Our target was a DUF3127 domain-containing protein from Prolixibacteraceae.

Its sequence was: MSLQVTGKIQQILKPESGVSRAGKEWKKQEFVIETEEQFPRKVCFTLFGDKSSLLDGFSEGDEVDVSFNLESREFNGKWYHNINAWKLDKKQGEGSLPEPPPEFRPEDIPPEPADDSDSSDLPF

The starting minibinder was: SNGELSEADERMVEFAISVEFNAADNMSEEEKEDAIDMLTEMAEKAESEEVREFIEEIIELVRRYLQ

Predicted structure:
């Protein structure tokens, strides 16, 4: 099951990085969104390893749809919890100069039949 | 303290858990190899025997995914 949440990037934290014995750099980066609700909530996601590159092209203030996993692991009597992001989709003005496929836009669909778009017309 | 981890050991546990969560389907073969290298170094530096043993278990887990 895929978990997804939409929000606005509030903070991009400094990446935590390390260097392996082979000299390979890896990093763990966190970012915070604020959900778009009447009472917004903050969610801090972790991008592990090469997933930190998912933030390339995003900035604070961008609206995003984040796909993530929730997992917990007990160790030594303490529960550790990870909110691991694995996909980010930018929602605002994604620069889609081409129109979406016709099956998608309401304006590309003829106004008739109106059974979907205007049920107040109660033809039946 | 005996029941509490040092800050360094706690970060090692957090890293190892992140590897455990991601190894099956969110890490490339190269990332798995890098993770094993990092975990090996962490196990050498861990102050707690429990942390060292946990890290070694995660190393074995990742190696199985590489096969």
């Amino acid at each position: 099951m895929s978990l997804q949440v939409t929000g606005k990037i509030q903070q991009i934290l400094k990446p935590e990085s390390g260097v392996s014995r082979a000299g390979k750099e890896w990093k763990k980066q966190e970012f915070v969104i604020e959900t778009e609700e009447q009472f917004p909530r903050k969610v801090c996601f972790t991008l592990f390893g090469d997933k930190s590159s998912l933030l390339d092209g995003f900035s604070e203030g961008d609206e995003v749809d984040v796909s993530f996993n929730l997992e917990s692991r007990e160790f030594n009597g303490k529960w550790y919890h990870n909110i691991n992001a694995w996909k980010l989709d930018k929602k605002q003005g994604e620069g889609s100069l081409p129109e979406p496929p016709p099956e998608f836009r309401p304006e590309d669909i003829p106004p008739e039949p109106a059974d979907d778009s205007d049920s107040s017309d109660l033809p039946f | 303290s005996n029941g509490e981890l040092s800050e360094a050991d706690e970060r090692m546990v957090e890293f190892a858990i992140s590897v455990e969560f991601n190894a099956a389907d969110n890490m490339s073969e190269e990332e798995k190899e890098d993770a094993i290298d990092m975990l090996t170094e962490m196990a050498e530096k861990a102050e707690s025997e429990e942390v060292r043993e946990f890290i070694e278990e995660i190393i074995e887990l990742v190696r199985r995914y590489l096969q």

Every structure and every effect on binding I describe was computed, and none was measured.

The first mutant was Met38→Ile, in the binder's second helix, where methionine lay against the target's Gly18, Val19, Ser20 and Trp26. The change was predicted to be harmless, though no gain, so the starting design remained the running best. Isoleucine reached only target Ser20 and Trp26, which suggested that methionine's other contacts were worth little.

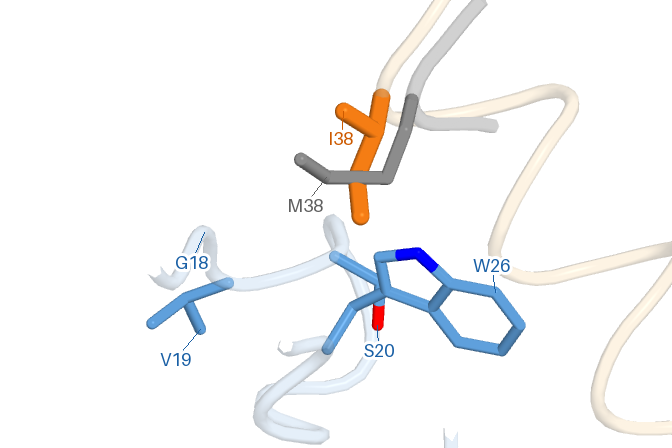
Met38→Ile, with the old side chain in gray, the new one in orange, and target Gly18, Val19, Ser20 and Trp26 in blue. Throughout, dashed lines are the polar contacts of just the one model drawn; the text goes by what most predictions agree on, which may be fewer bonds.

Next came Val13→Gly/Phe54→Ser. Val13, in the first helix, had touched target Phe75 and Tyr80, while Phe54, in the third, had touched target Arg73 and Phe75. This pair was predicted to be very harmful and was dropped. The binder could no longer be placed reliably. Stripping hydrophobic cover from around target Phe75 was a plausible cause, but neither change could be blamed alone.

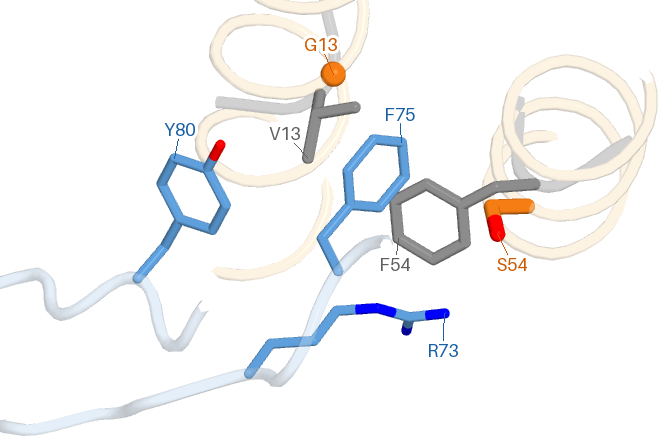
Val13→Gly/Phe54→Ser beside target Arg73, Phe75 and Tyr80.

In Met38→Ile/Glu41→Asp, the isoleucine returned along with a shorter acid in the same helix, where Glu41 had only grazed target Val19. The prediction was again harmless, and the running best stood. Ile38 behaved as before, Asp41 brushed target Val19, Ser20 and Arg21, and binder Glu31 lost its hold on target Asp50, apparently at little cost.

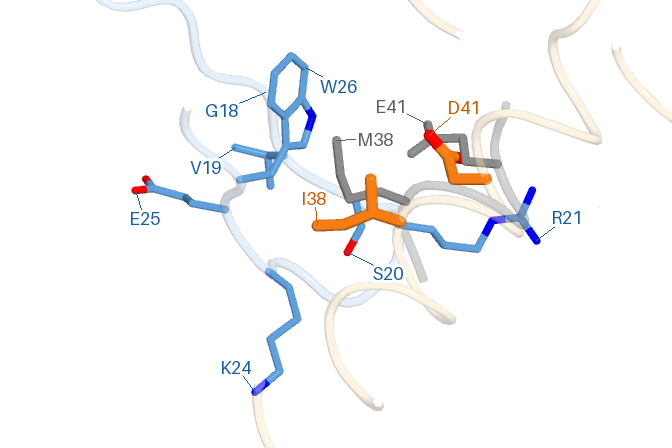
Met38→Ile/Glu41→Asp near target Val19, Ser20, Arg21 and Trp26.

Phe21→Trp enlarged a first-helix ring that rested on target Glu71, Ser72, Arg73 and Asn82. It was predicted to make no real difference and was not kept. Tryptophan retained those neighbours and added target His81, while binder Asn26 gained a hydrogen bond to target Lys51. Extra contact alone was evidently not enough.

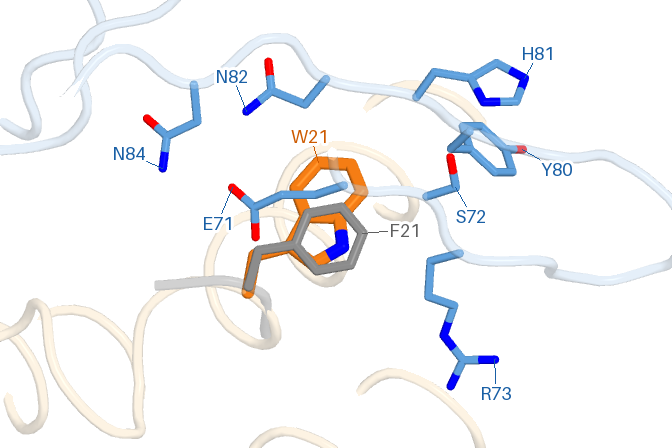
Phe21→Trp among target Glu71, Ser72, Arg73, His81 and Asn82.

Phe15→Gly removed another first-helix ring, one that sat against target Trp26 and Phe48. Predicted to be harmful, it was set aside. No dependable bound arrangement emerged, so I could only infer the reason: glycine offered those aromatic residues no side chain, and its flexibility may have weakened the helix.

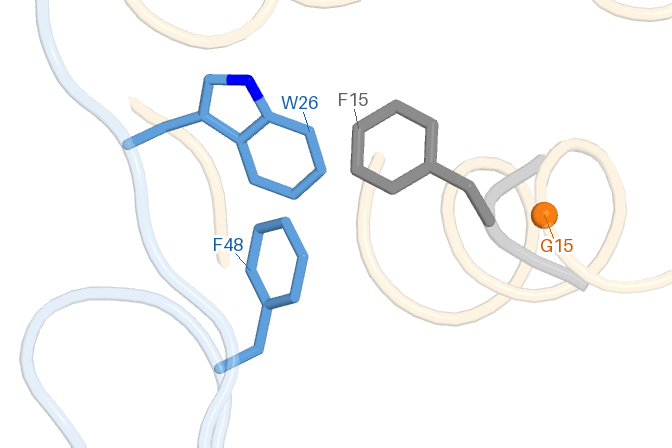
Phe15→Gly next to target Trp26 and Phe48.

Asn22→Phe/Phe54→Ile altered a first-helix asparagine touching target Phe48 and the third-helix ring beside target Arg73 and Phe75. Together they were predicted to be harmful, and neither was retained. Phe22 spread across target Leu47, Phe48, Lys51 and Asn84, and Ile54 kept the old partners. Further contacts formed elsewhere, although binder Ser18 left target Phe48. These contacts, mostly gains, did not explain the result.

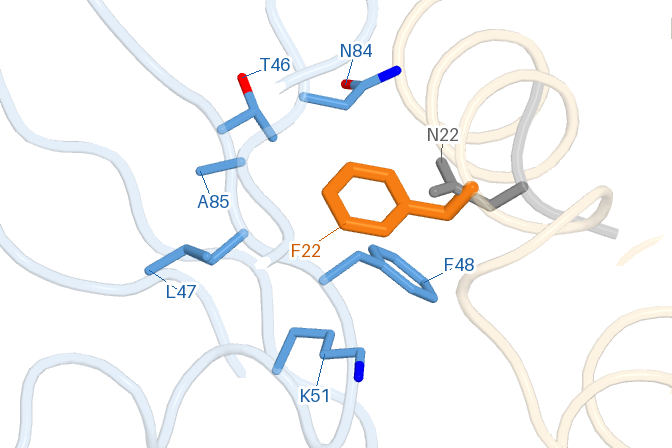
Asn22→Phe with target Leu47, Phe48, Lys51 and Asn84.

Asp34→Asn took the charge off a second-helix residue lying against target Lys24. This was predicted to be harmless and left the running best in place. Asparagine made the same contact, so the charge probably contributed little.

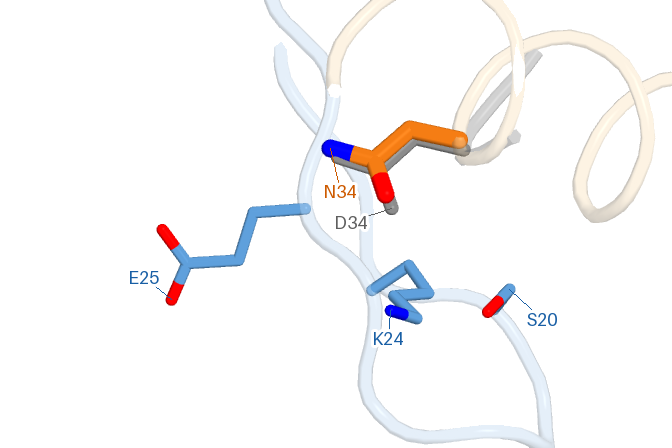
Asp34→Asn near target Ser20, Lys24 and Glu25.

Then came Asn2→Pro/Met38→Phe. Asn2, in the binder's opening loop, had no lasting contact with the target, and Met38, as we saw, lay on target Gly18, Val19, Ser20 and Trp26. The mutant was predicted to be helpful and became the running best. Pro2 likewise found no steady partner, and Phe38 covered the same residues as methionine. Nearby, binder Glu41 settled against target Arg21, gaining a salt bridge and a hydrogen bond to its backbone. A rigid ring may have seated the second helix better, although a contribution from the proline could not be excluded.

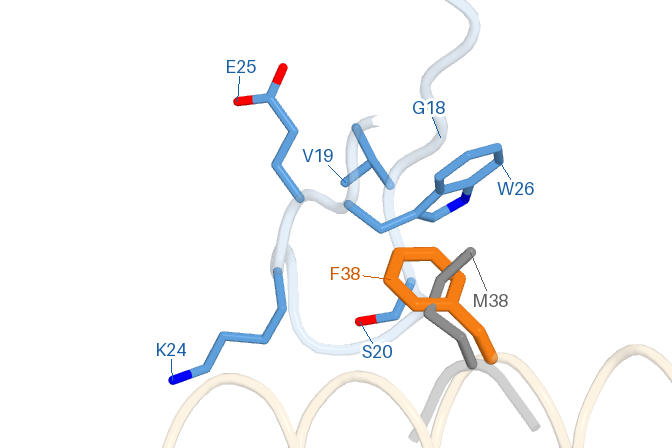
Met38→Phe against target Gly18, Val19, Ser20 and Trp26.

On that new background, Glu41→Asp shortened the acid that now touched target Ser20 and held target Arg21. Harmless was the prediction, and glutamate stayed. Aspartate kept only the salt bridge, and binder Glu57 lost its own bridge to target Arg73. Glutamate's extra packing and hydrogen bond therefore seemed dispensable.

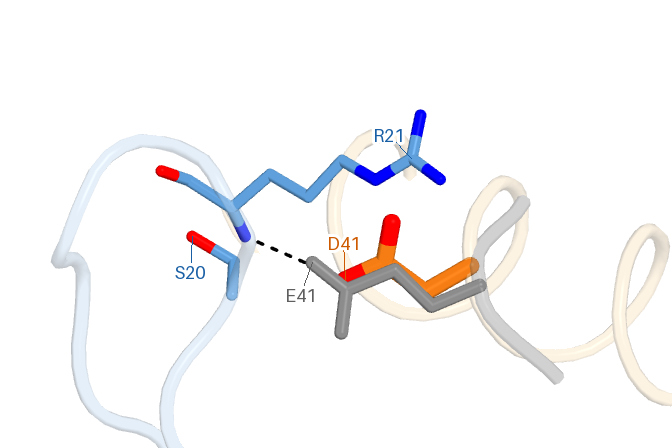
Glu41→Asp beside target Ser20 and Arg21.

Phe21→Arg put a positive charge where the binder's ring met target Glu71, Ser72, Arg73 and Asn82. It was predicted to be severely harmful and was discarded. The arginine touched target Asn69 and formed a salt bridge with target Glu71, but abandoned the ring's other partners, and binder Glu57 parted from target Arg73. The new charge pair probably could not repay those losses, and repulsion from Arg73 may have contributed.

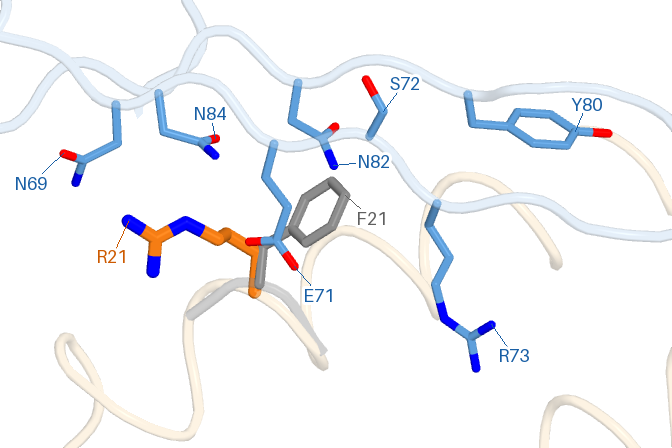
Phe21→Arg among target Asn69, Glu71, Arg73 and Asn82.

With Phe15→His, a smaller, more polar ring took over the place beside target Trp26 and Phe48. The predicted effect was harmful, so phenylalanine remained. Histidine still touched both residues. Taken with the glycine mutant, this suggested that the site needed a properly hydrophobic side chain.

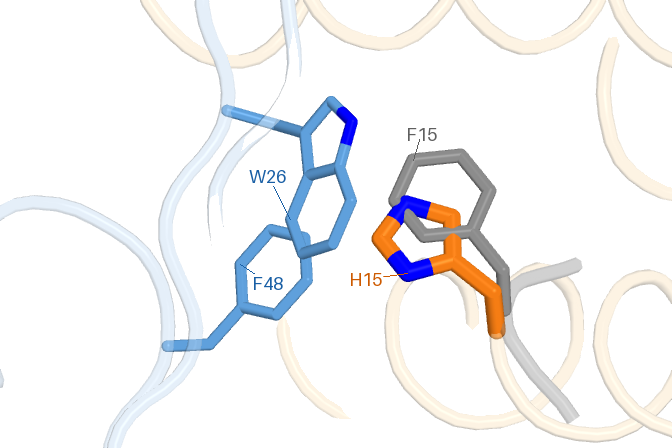
Phe15→His against target Trp26 and Phe48.

Val19→Glu introduced an acid into the binder's first helix, where valine made only glancing contact with target Phe48. The change was predicted to be very harmful and went no further. Glutamate also just skimmed that ring, but binder Met27 lost target Phe48 and binder Glu31 lost target Asp50, while binder Leu5 picked up target Phe75. A charge beside a hydrophobic patch may have unsettled the neighbouring parts of the binder.

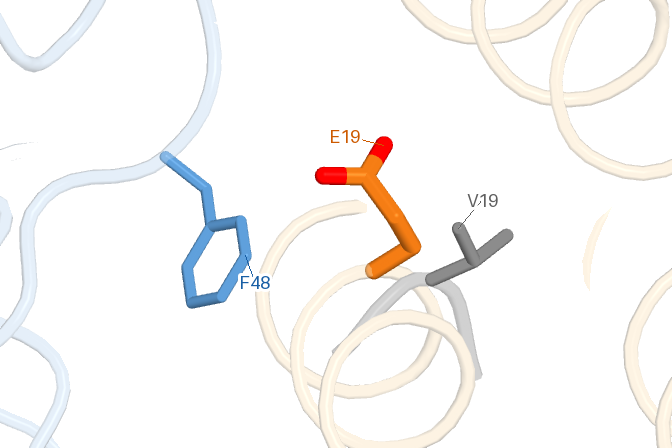
Binder Val19→Glu near target Phe48.

Ile17→Arg replaced a first-helix side chain nestled against target Arg73 and Tyr80. This too was predicted to be strongly harmful, and the running best was unchanged. There was no trustworthy model of the complex to inspect. Most likely, the change both spoiled a hydrophobic fit and brought like charges together.

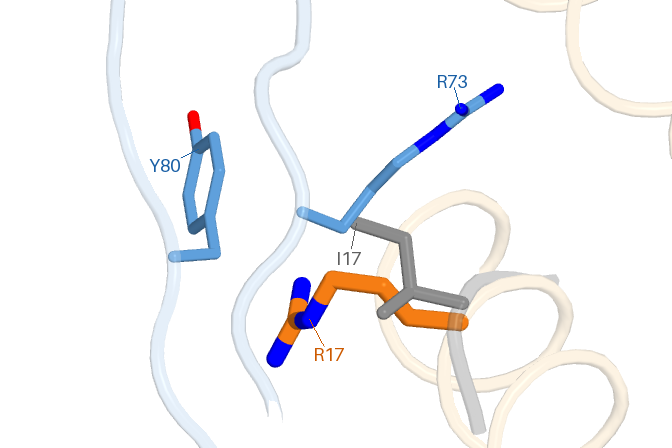
Ile17→Arg beside target Arg73 and Tyr80.

Val19→Ile/Phe21→Leu kept both binder positions hydrophobic, enlarging the valine at the edge of target Phe48 and shrinking the residue on target Glu71, Ser72, Arg73 and Asn82. The combination was predicted to be harmful and was not carried forward. Ile19 met Phe48 more fully, but Leu21 no longer reached Arg73. Binder Glu41 also let go of target Arg21, while binder Arg11 paired with target Glu16. The losses may have outweighed the gains, though the two changes could not be separated.

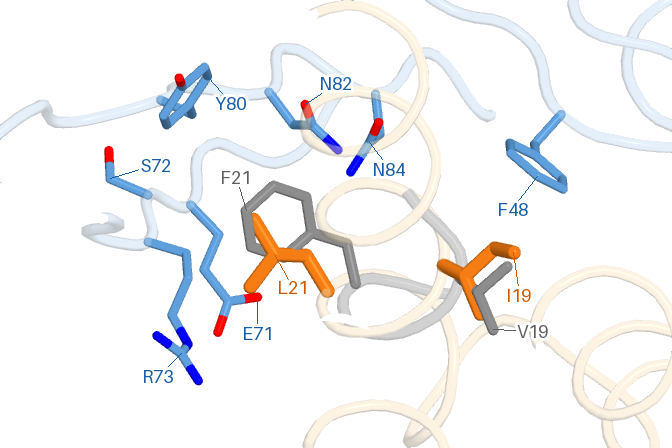
Val19→Ile/Phe21→Leu with target Phe48, Glu71, Arg73 and Asn82.

Phe21→Arg/Phe54→Asp exchanged two rings for charges. Both had touched target Arg73, the first from the Glu71 side and the second alongside target Phe75. The prediction came out harmful, and both rings stayed. In the mutant the binder shifted: its Arg21 bridged to target Glu71 and touched Asn84, and its Asp54 hydrogen-bonded to target Asn76. Binder Glu10 and Val13 lost target Tyr80 and Phe75, respectively, as contacts formed around target Glu16. That loosened aromatic patch was a possible cause, but the contacts did not explain why the pair fared less badly than Phe21→Arg alone.

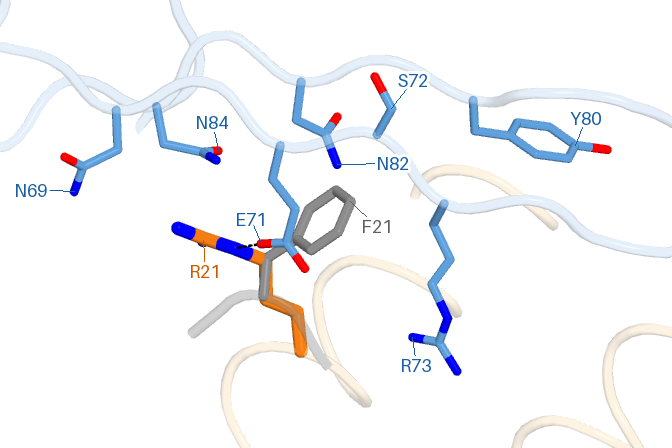
Phe21→Arg near target Glu71, Arg73, Asn82 and Asn84.

Phe21→Gln offered a neutral amide in place of the same ring on target Glu71, Ser72, Arg73 and Asn82. It was predicted to be helpful, and it joined Pro2 and Phe38 in the running best. Glutamine stayed against target Glu71 and Asn82 and formed hydrogen bonds to target Asn82 and Asn84. It gave up Ser72 and Arg73, and binder Glu57 lost its bridge to the latter. Amides can both donate and accept hydrogen bonds, so pairing with the asparagines probably repaid the lost ring in a way that arginine and leucine had not.

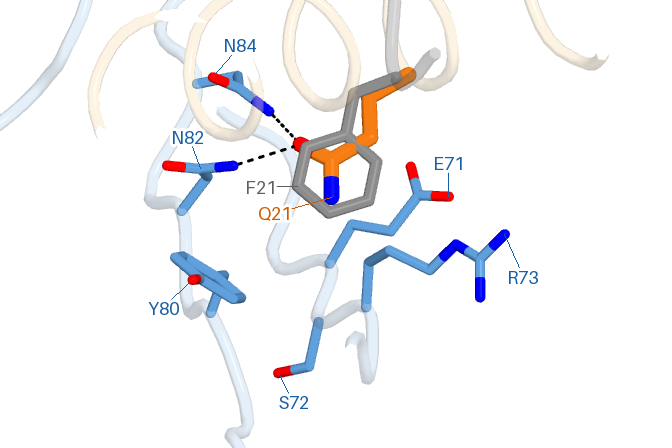
Phe21→Gln among target Glu71, Arg73, Asn82 and Asn84.

Ser18→Leu enlarged a small polar residue in the middle of the first helix, where it touched target Phe48. Predicted to be helpful, this mutant became the running best. Leucine kept that contact and also reached target Thr46 and Asn82. It probably filled space over the target's strands that serine had left open, and its preference for helices may have helped.

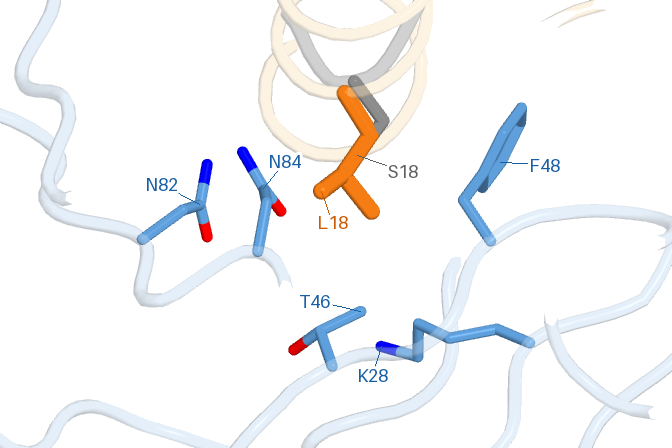
Ser18→Leu against target Thr46, Phe48 and Asn82.

The best design overall thus carried Asn2→Pro/Ser18→Leu/Phe21→Gln/Met38→Phe. Its interface was modelled with confidence, and it was predicted to bind far better than the starting design.

Its sequence was: SPGELSEADERMVEFAILVEQNAADNMSEEEKEDAIDFLTEMAEKAESEEVREFIEEIIELVRRYLQ

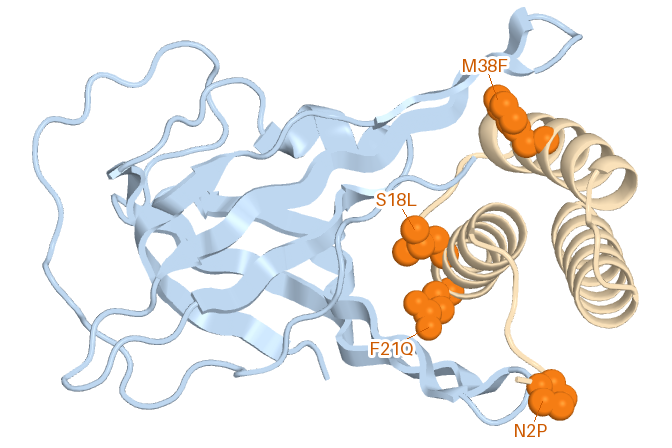
The whole final complex, with the target in pale blue, the binder in pale orange and the side chains that differ from the start as orange spheres.

So what did this target want from a binder? The predictions favored a first helix that laid hydrophobic side chains on the target's strands: binder Phe15 on Trp26 and Phe48, binder Leu18 on Thr46 and Phe48, and binder Ile17 on Arg73 and Tyr80. They also favored keeping binder Val13 and Phe54 around target Phe75, although neither was changed alone. At binder position 21 a large aromatic ring was acceptable, but a neutral glutamine hydrogen-bonding to target Asn82 and Asn84 did better.

The binder's second helix was more forgiving. Phe38, which arrived together with Pro2, was favored against target Trp26, while positions 34 and 41 tolerated conservative changes. The things to avoid in the binder, by these predictions, were arginine at 17 or 21, an acid at 19, a small or polar residue at 15, and trimming 13 and 54 together.